# An antibody Fv against a mycobacterial synthase

A helix that runs into a loop poses a mixed chemical problem: hydrocarbon sits beside charged side chains and exposed backbone, and any polar group that a binder buries needs a partner to replace its water. That was the surface here, on a segment of Mycobacterium phthioceranic/hydroxyphthioceranic acid synthase. All structures and outcomes below were predicted computationally, and none was tested by experiment.

Target: MQRSERSQLRAELAELPLDEWPTRLRRLISEQVSLILRRTIDPDRPLTDYGLDSLGNLELRTRIETETGIRISSTDITTVRGLADHLCKKLAPAEDAPATM

Starting Fv: VH: EVQLVESGGGLVQPGGSLRLSCAASGFTLSYYSMHWVRQAPGKGLEWVAATDSYLDVTTYADSVKGRFTISADTSKNTAYLQMNSLRAEDTAVYYCARRDIRHIRGFDYWGQGTLVTVSS VL: DIQMTQSPSSLSASVGDRVTITCRASQSINNKLAWYQQKPGKAPKLLIYSASSLQSGVPSRFSGSRSGTDFTLTISSLQPEDFATYYCQQLSFPSTFGQGTKVEIK

Co-folded model of the target and the binder:
Amino acid sequence: MQRSERSQLRAELAELPLDEWPTRLRRLISEQVSLILRRTIDPDRPLTDYGLDSLGNLELRTRIETETGIRISSTDITTVRGLADHLCKKLAPAEDAPATM
Amino acid sequence: EVQLVESGGGLVQPGGSLRLSCAASGFTLSYYSMHWVRQAPGKGLEWVAATDSYLDVTTYADSVKGRFTISADTSKNTAYLQMNSLRAEDTAVYYCARRDIRHIRGFDYWGQGTLVTVSS
Amino acid sequence: DIQMTQSPSSLSASVGDRVTITCRASQSINNKLAWYQQKPGKAPKLLIYSASSLQSGVPSRFSGSRSGTDFTLTISSLQPEDFATYYCQQLSFPSTFGQGTKVEIK
Repeated sequence: MQRSERSQLRAELAELPLDEWPTRLRRLISEQVSLILRRTIDPDRPLTDYGLDSLGNLELRTRIETETGIRISSTDITTVRGLADHLCKKLAPAEDAPATM
Repeated sequence: EVQLVESGGGLVQPGGSLRLSCAASGFTLSYYSMHWVRQAPGKGLEWVAATDSYLDVTTYADSVKGRFTISADTSKNTAYLQMNSLRAEDTAVYYCARRDIRHIRGFDYWGQGTLVTVSS
Repeated sequence: DIQMTQSPSSLSASVGDRVTITCRASQSINNKLAWYQQKPGKAPKLLIYSASSLQSGVPSRFSGSRSGTDFTLTISSLQPEDFATYYCQQLSFPSTFGQGTKVEIK
């Protein structure tokens, strides 16, 4: 696990309001997808439309776990936007957590 | 009521160490980053360090890097500042303050401060 | 590091005066700016966050504005309890404060 890259993501998130986290995570995912597919990706098109096969799916999940520390399943790999929203839900504080007791 | 209470200040010789505590009540540390801000006698405010316990992130001012360590114990709802290799220029009132991690707003609650004097 | 240049360093004013204090950031900080009031022997008190949003419980005579990297705190009609020192703060890491503006009675 590459601790320095995961620490860099968390340091960046600590400077962002919660409503900007999905956009930051979309950027992360797009970067990892580009390394695998070597092309520009529409964030709303299924990654399988770009030829992501089962080996590519495994590689992407491995890269995402390395970058975020979050394990995801093969069925979580849908679109860049869908995966970003999924990761944001796992990283973000609970929606109804109290600000005070 | 939201409260922050600093403790651990005192007189220390140059090169010495002190550990400051910031006991929080009325909120949980997991939703707020905790900050130390110092003010030398007759001077302005200087941000020192922050810890975000949710993201496990710490950040320091250049003037204290390598000498100070910020930490938090969420089970005790308390933040700490370990100050090592203290210098005369570290003499100040040390405040702790909080910031909501979900919104980048100001420090809405502060403690009343604890005085650290570094003198021979 | 982002430097905050606050001016003036002090001013004298009378009750009822309009008071304006400025901070300039050395680079873009978006709206990550807060204003604080501090009275002698007390902790700072948050007045304005996000450059222009009024903190709960703060009188409406306080307002904040932004033009690029220039930020302004305005007190529309100075009251006796407003004689204090005021600080701006930028909230990127590492965070920095302006040097302060002491508002004194004329």

Numbering is sequential along each chain and follows no antibody scheme. Antibody residues are marked heavy or light, and all others belong to the target.

The site comprised the helix from Arg10 to Glu15, the Leu16–Pro17 turn, Leu18 and Trp21 beyond it, and the C-terminal stretch from Leu91.

## Around Glu15 and its helix

Light F93L replaced a CDR-L3 ring that lay against Glu15. Predicted binding weakened relative to the starting design. The leucine still touched Glu15 and added a hydrogen bond from its own backbone, so the contacts did not explain the loss.

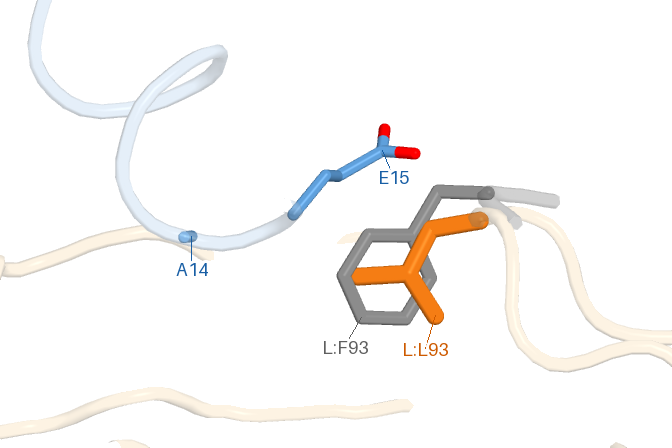
Light F93L beside Ala14 and Glu15, with the old side chain gray, the new one orange and target residues blue. The close-ups each come from a single predicted structure, whose polar contacts are dashed; the text counts only contacts that most of the models share.

Heavy L55A + light S92R + light F93D changed a leucine nestled among Arg10, Leu13, Ala14 and Trp21, a serine grazing Glu15, and that same ring. The computed effect was strongly unfavorable, and the antibody could not be placed reliably. Lost hydrophobic bulk or an acid beside Glu15 could have been responsible.

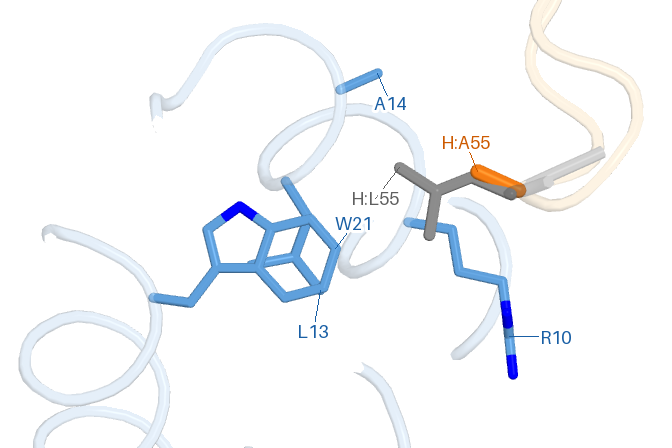
Heavy L55A, laid onto the earlier pose, with Arg10, Leu13, Ala14 and Trp21.

Heavy I104L moved a branch in the CDR-H3 side chain covering Glu15, Leu16 and Pro17. Modelled binding was about the same, and the starting design was retained. Leucine covered the same residues, while heavy Arg99 lost its hydrogen bond to the Ala14 backbone and heavy Arg102 gained one to that of Ala94, perhaps an even trade.

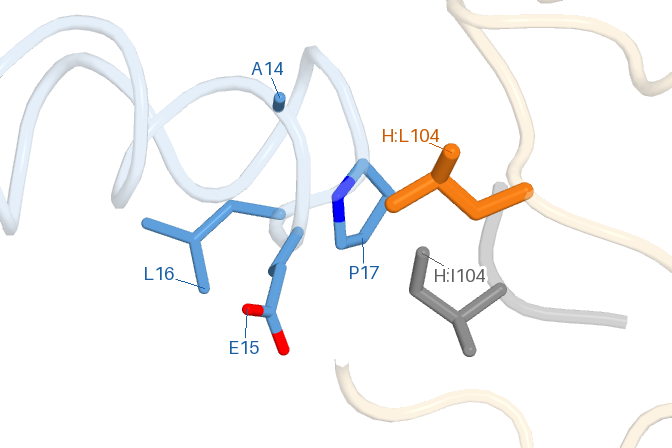
Heavy I104L with Ala14 through Pro17.

Heavy Y32N + light S92G + light F93L altered a tyrosine hydrogen-bonded to the Ala99 backbone and two neighbors of Glu15. Binding was predicted to deteriorate. No dependable pose emerged, so the loss could not be traced to a contact.

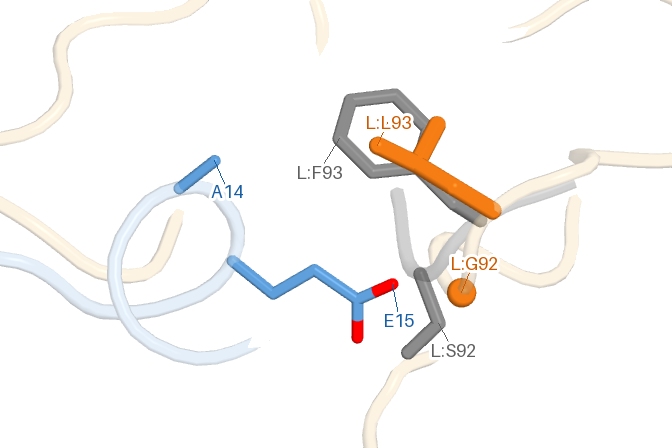
Light F93L + light S92G near Ala14 and Glu15.

Heavy D52N + heavy I104L + light F93L combined two earlier substitutions, at the turn and at Glu15, with neutralization of an aspartate that brushed Ala14. This mutant showed a gain in predicted affinity and became the best design so far.

Heavy Asn52 still only brushed Ala14, heavy Leu104 covered the turn, and light Leu93 made its backbone hydrogen bond to Glu15. Heavy Arg99 lost its bond to Ala14. Neither leucine had helped alone, so either removing a charge near the interface mattered or the substitutions worked together.

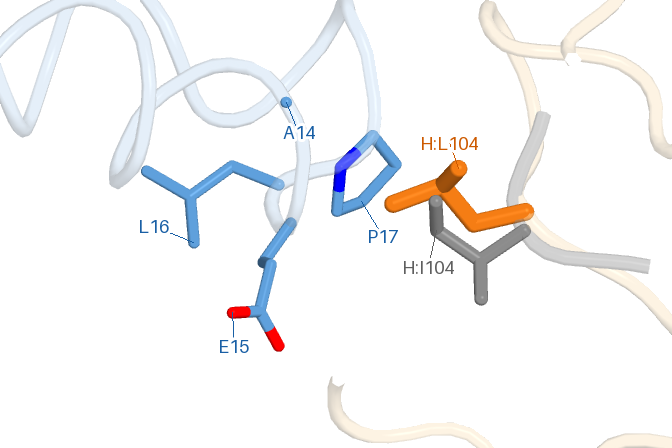
Heavy I104L in the triple mutant, with Ala14 through Pro17.

## CDR-H1 at the rim

Heavy S30I changed a serine with no lasting target contact. Predicted binding improved, and the substitution was carried forward with the previous three. The isoleucine made no lasting contact either, and light Lys32 lost its hydrogen bond to the Glu15 backbone, leaving the gain unexplained.

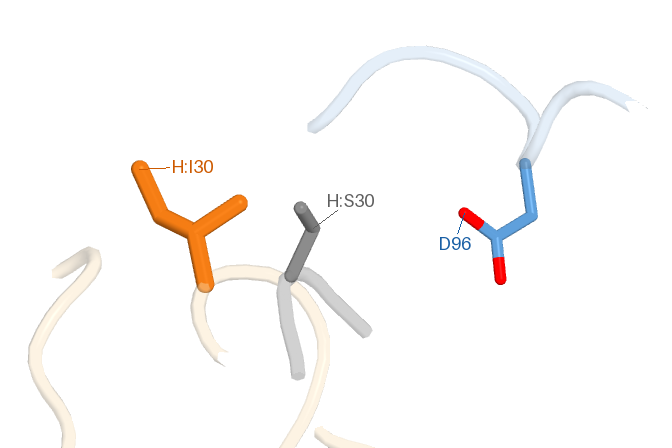
Heavy S30I, shown with Asp96.

## The turn and the hydrophobic patch

Heavy L104A shortened the leucine spanning Glu15, Leu16 and Pro17. The modelled effect was strongly unfavorable. Alanine reached only Pro17, and although light Lys32 regained its hydrogen bond, that apparently could not make up for uncovering the turn.

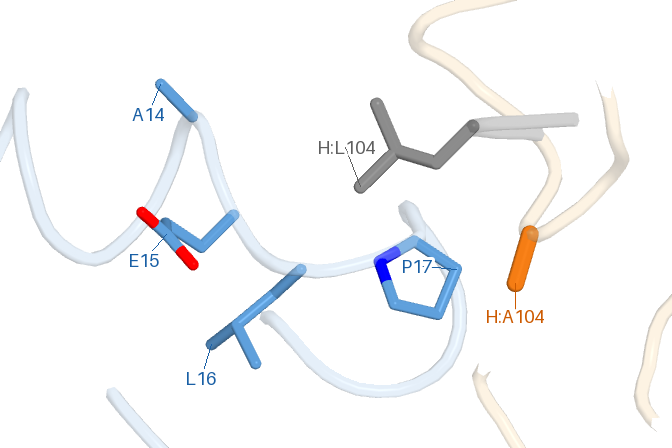
Heavy L104A with Ala14 through Pro17.

Heavy Y32F + heavy L55F + heavy V57I changed a tyrosine by then out of steady contact, the leucine beside Trp21, and a valine resting on Arg10, Ala11 and Ala14. Computed binding was much weaker.

Heavy Phe55 kept the leucine's partners, but heavy Ile57 only skimmed the helix and heavy Phe32 stayed clear of the target. Light Leu93 lost Glu15, which instead formed a salt bridge with light Lys32. The added CDR-H2 bulk may have unseated a close fit.

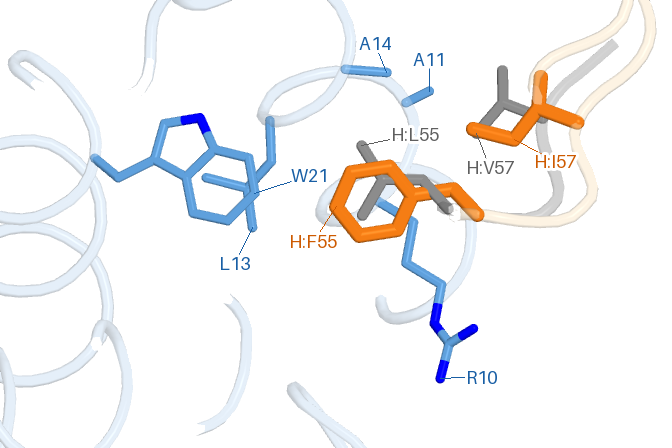
Heavy L55F + heavy V57I with Arg10, Ala11, Leu13, Ala14 and Trp21.

Heavy L104I restored the original residue where leucine covered Glu15 through Pro17. Binding was expected to deteriorate. Isoleucine touched the same residues, and light Lys32 recovered its hydrogen bond. Since the two isomers had been equivalent in the starting design, any preference for leucine's shape probably depended on the other substitutions.

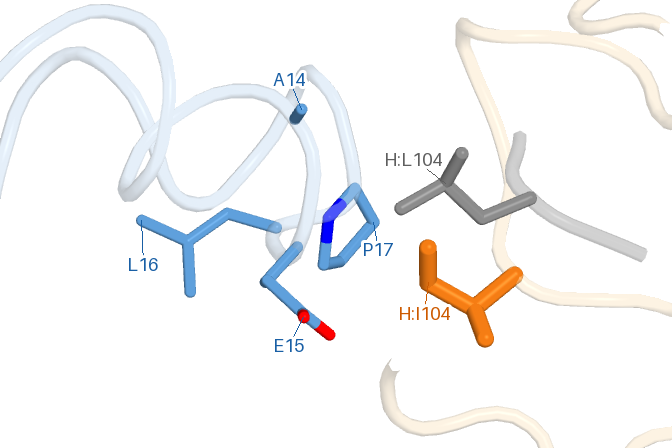
Heavy L104I with Ala14 through Pro17.

## Between the turn and the tail

Heavy Y54V + heavy R102I + heavy L104G changed three contact residues. The tyrosine lay along Leu91, Ala92 and Pro93, hydrogen-bonding to the backbone of the first two. The arginine touched Pro93 and paired backbone to backbone with Leu18, and the leucine covered the turn.

The mutant showed a large loss in predicted affinity and had no trustworthy pose. Given the alanine result, glycine at the turn was a likely contributor, though losing the tyrosine may also have mattered.

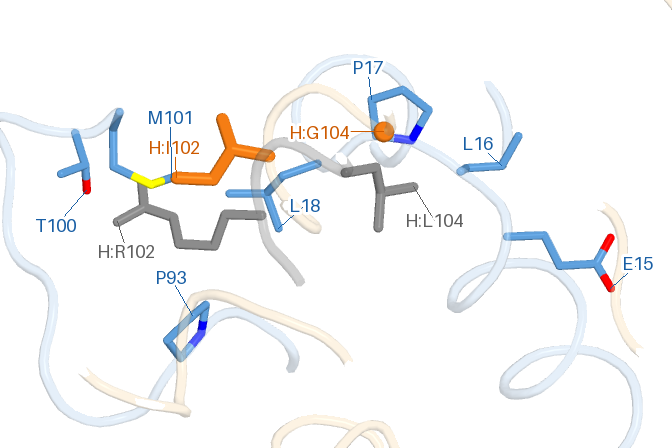
Heavy R102I + heavy L104G with Glu15 through Leu18 and Pro93.

Heavy H103Y + heavy L104I + light L93F replaced a histidine grazing Pro17 and reverted both leucines touching Glu15. Predicted binding was essentially unchanged, and the mutant was not kept. The tyrosine also only grazed Pro17, both reverted residues retained their contacts, and light Lys32 regained its hydrogen bond. Heavy L104I alone had hurt, so one or both companions presumably compensated.

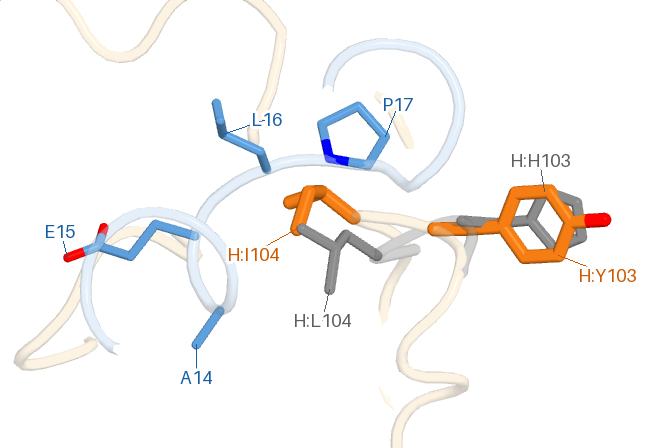
Heavy L104I + heavy H103Y with Ala14 through Pro17.

Heavy G26T + heavy Y31I + heavy L104K altered a glycine just reaching Met101, a tyrosine lying on Pro93 and Asp96, and the leucine at the turn. The computed effect was strongly unfavorable, and the binding mode was uncertain. Losing a ring against proline or putting charge on the turn were both plausible causes.

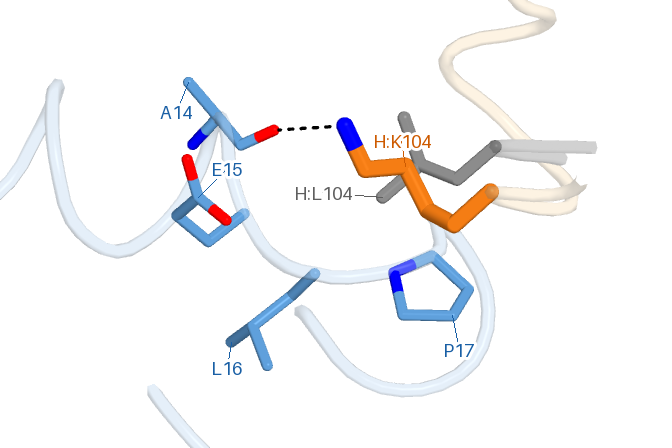
Heavy L104K with Ala14 through Pro17.

Heavy Y32N + heavy Y54W + heavy I101L changed the disengaged CDR-H1 tyrosine, the tyrosine bonded to Leu91 and Ala92, and an isoleucine in slight contact with Leu16 and Pro93. Modelled binding was much weaker, and no reliable complex resulted. Tryptophan is larger than tyrosine and lacks its hydroxyl, which may have spoiled the fit, but that substitution was never isolated.

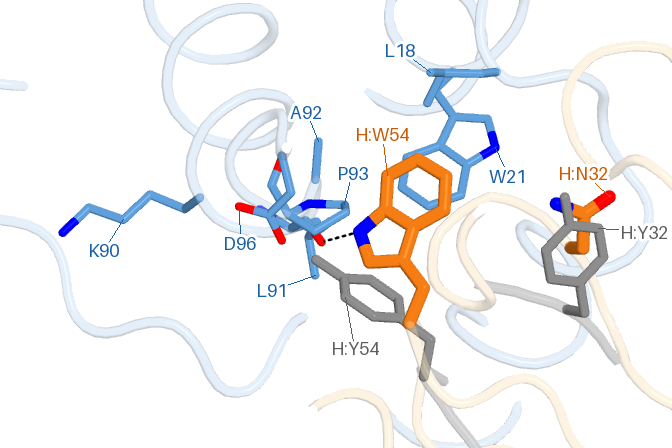
Heavy Y54W + heavy Y32N with Leu18, Trp21, Lys90 through Pro93 and Asp96.

## Beside Trp21 and Leu18

Heavy L55D put a carboxylate in place of the leucine among Arg10, Leu13, Ala14 and Trp21. Predicted binding deteriorated sharply. The antibody adopted a different pose, with the aspartate salt-bridged to Arg61. Burying charge against Leu13 and Trp21 was probably too costly, even with Arg10 nearby.

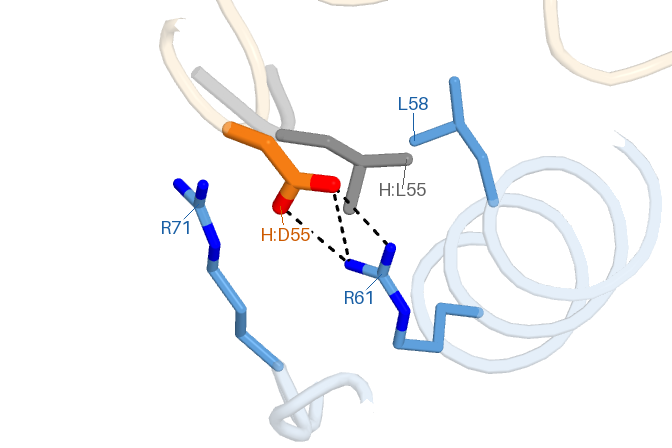
Heavy L55D, with the old binder laid onto the new pose, near Leu58, Arg61 and Arg71.

Heavy T58S + heavy R102I + light L91I changed the arginine against Leu18 and Pro93, plus two residues without persistent contacts. Predicted affinity was roughly at parity with the best design so far, which was retained.

Heavy Ile102 kept those contacts, including the backbone bond to Leu18, and reached Ala97 and Pro98. Heavy Tyr31 also met Ala97. Glu15 gained a salt bridge to heavy Arg99, a hydrogen bond from light Lys32 and a faint touch from light Ile91, while heavy Leu104 lost Pro17. A bond between backbones needs no particular side chain, which may explain the tolerance.

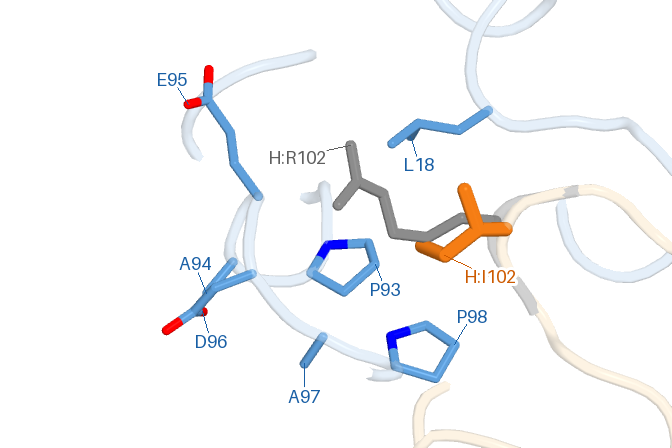
Heavy R102I with Leu18 and Pro93 through Pro98.

## The whole interface

The best design overall was heavy S30I + heavy D52N + heavy I104L + light F93L. Its predicted binding was far better than that of the starting design, with moderate confidence in the modelled interface.

Final Fv: VH: EVQLVESGGGLVQPGGSLRLSCAASGFTLIYYSMHWVRQAPGKGLEWVAATNSYLDVTTYADSVKGRFTISADTSKNTAYLQMNSLRAEDTAVYYCARRDIRHLRGFDYWGQGTLVTVSS VL: DIQMTQSPSSLSASVGDRVTITCRASQSINNKLAWYQQKPGKAPKLLIYSASSLQSGVPSRFSGSRSGTDFTLTISSLQPEDFATYYCQQLSLPSTFGQGTKVEIK

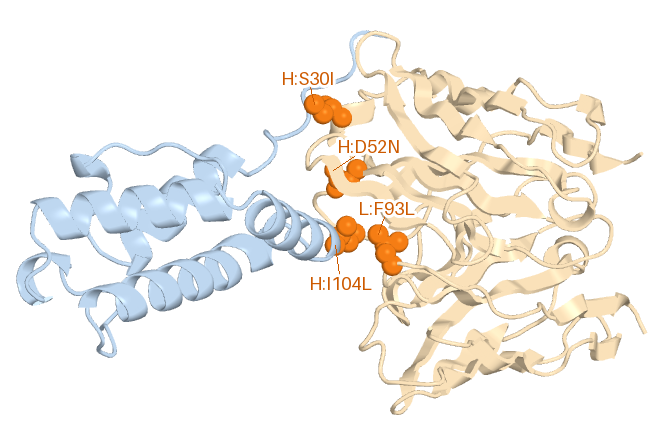
The final complex, with the target pale blue, the binder pale orange and side chains that differ from the start as orange spheres.

The predictions favored medium-sized aliphatic side chains at two anchors: heavy Leu55 against Leu13 and Trp21, and heavy Leu104 across the turn, where isoleucine served in some backgrounds. Around them, the favored design kept heavy Val57 on the helix, heavy Tyr31 and heavy Tyr54 against Pro93, and light Leu93 on Glu15, although leucine there was no benefit alone. Its hydrogen bonds relied on backbone groups, and heavy position 102 appeared to accept isoleucine as well as arginine. Heavy Ile30 and heavy Asn52 belonged to the favored combination without a clear structural reason.

The predictions argued most directly against an acid at heavy position 55 and a very small residue at heavy position 104. Enlarging the CDR-H2 residues on the helix or replacing the tyrosines on Pro93 also looked unfavorable, though that evidence came only from combined substitutions.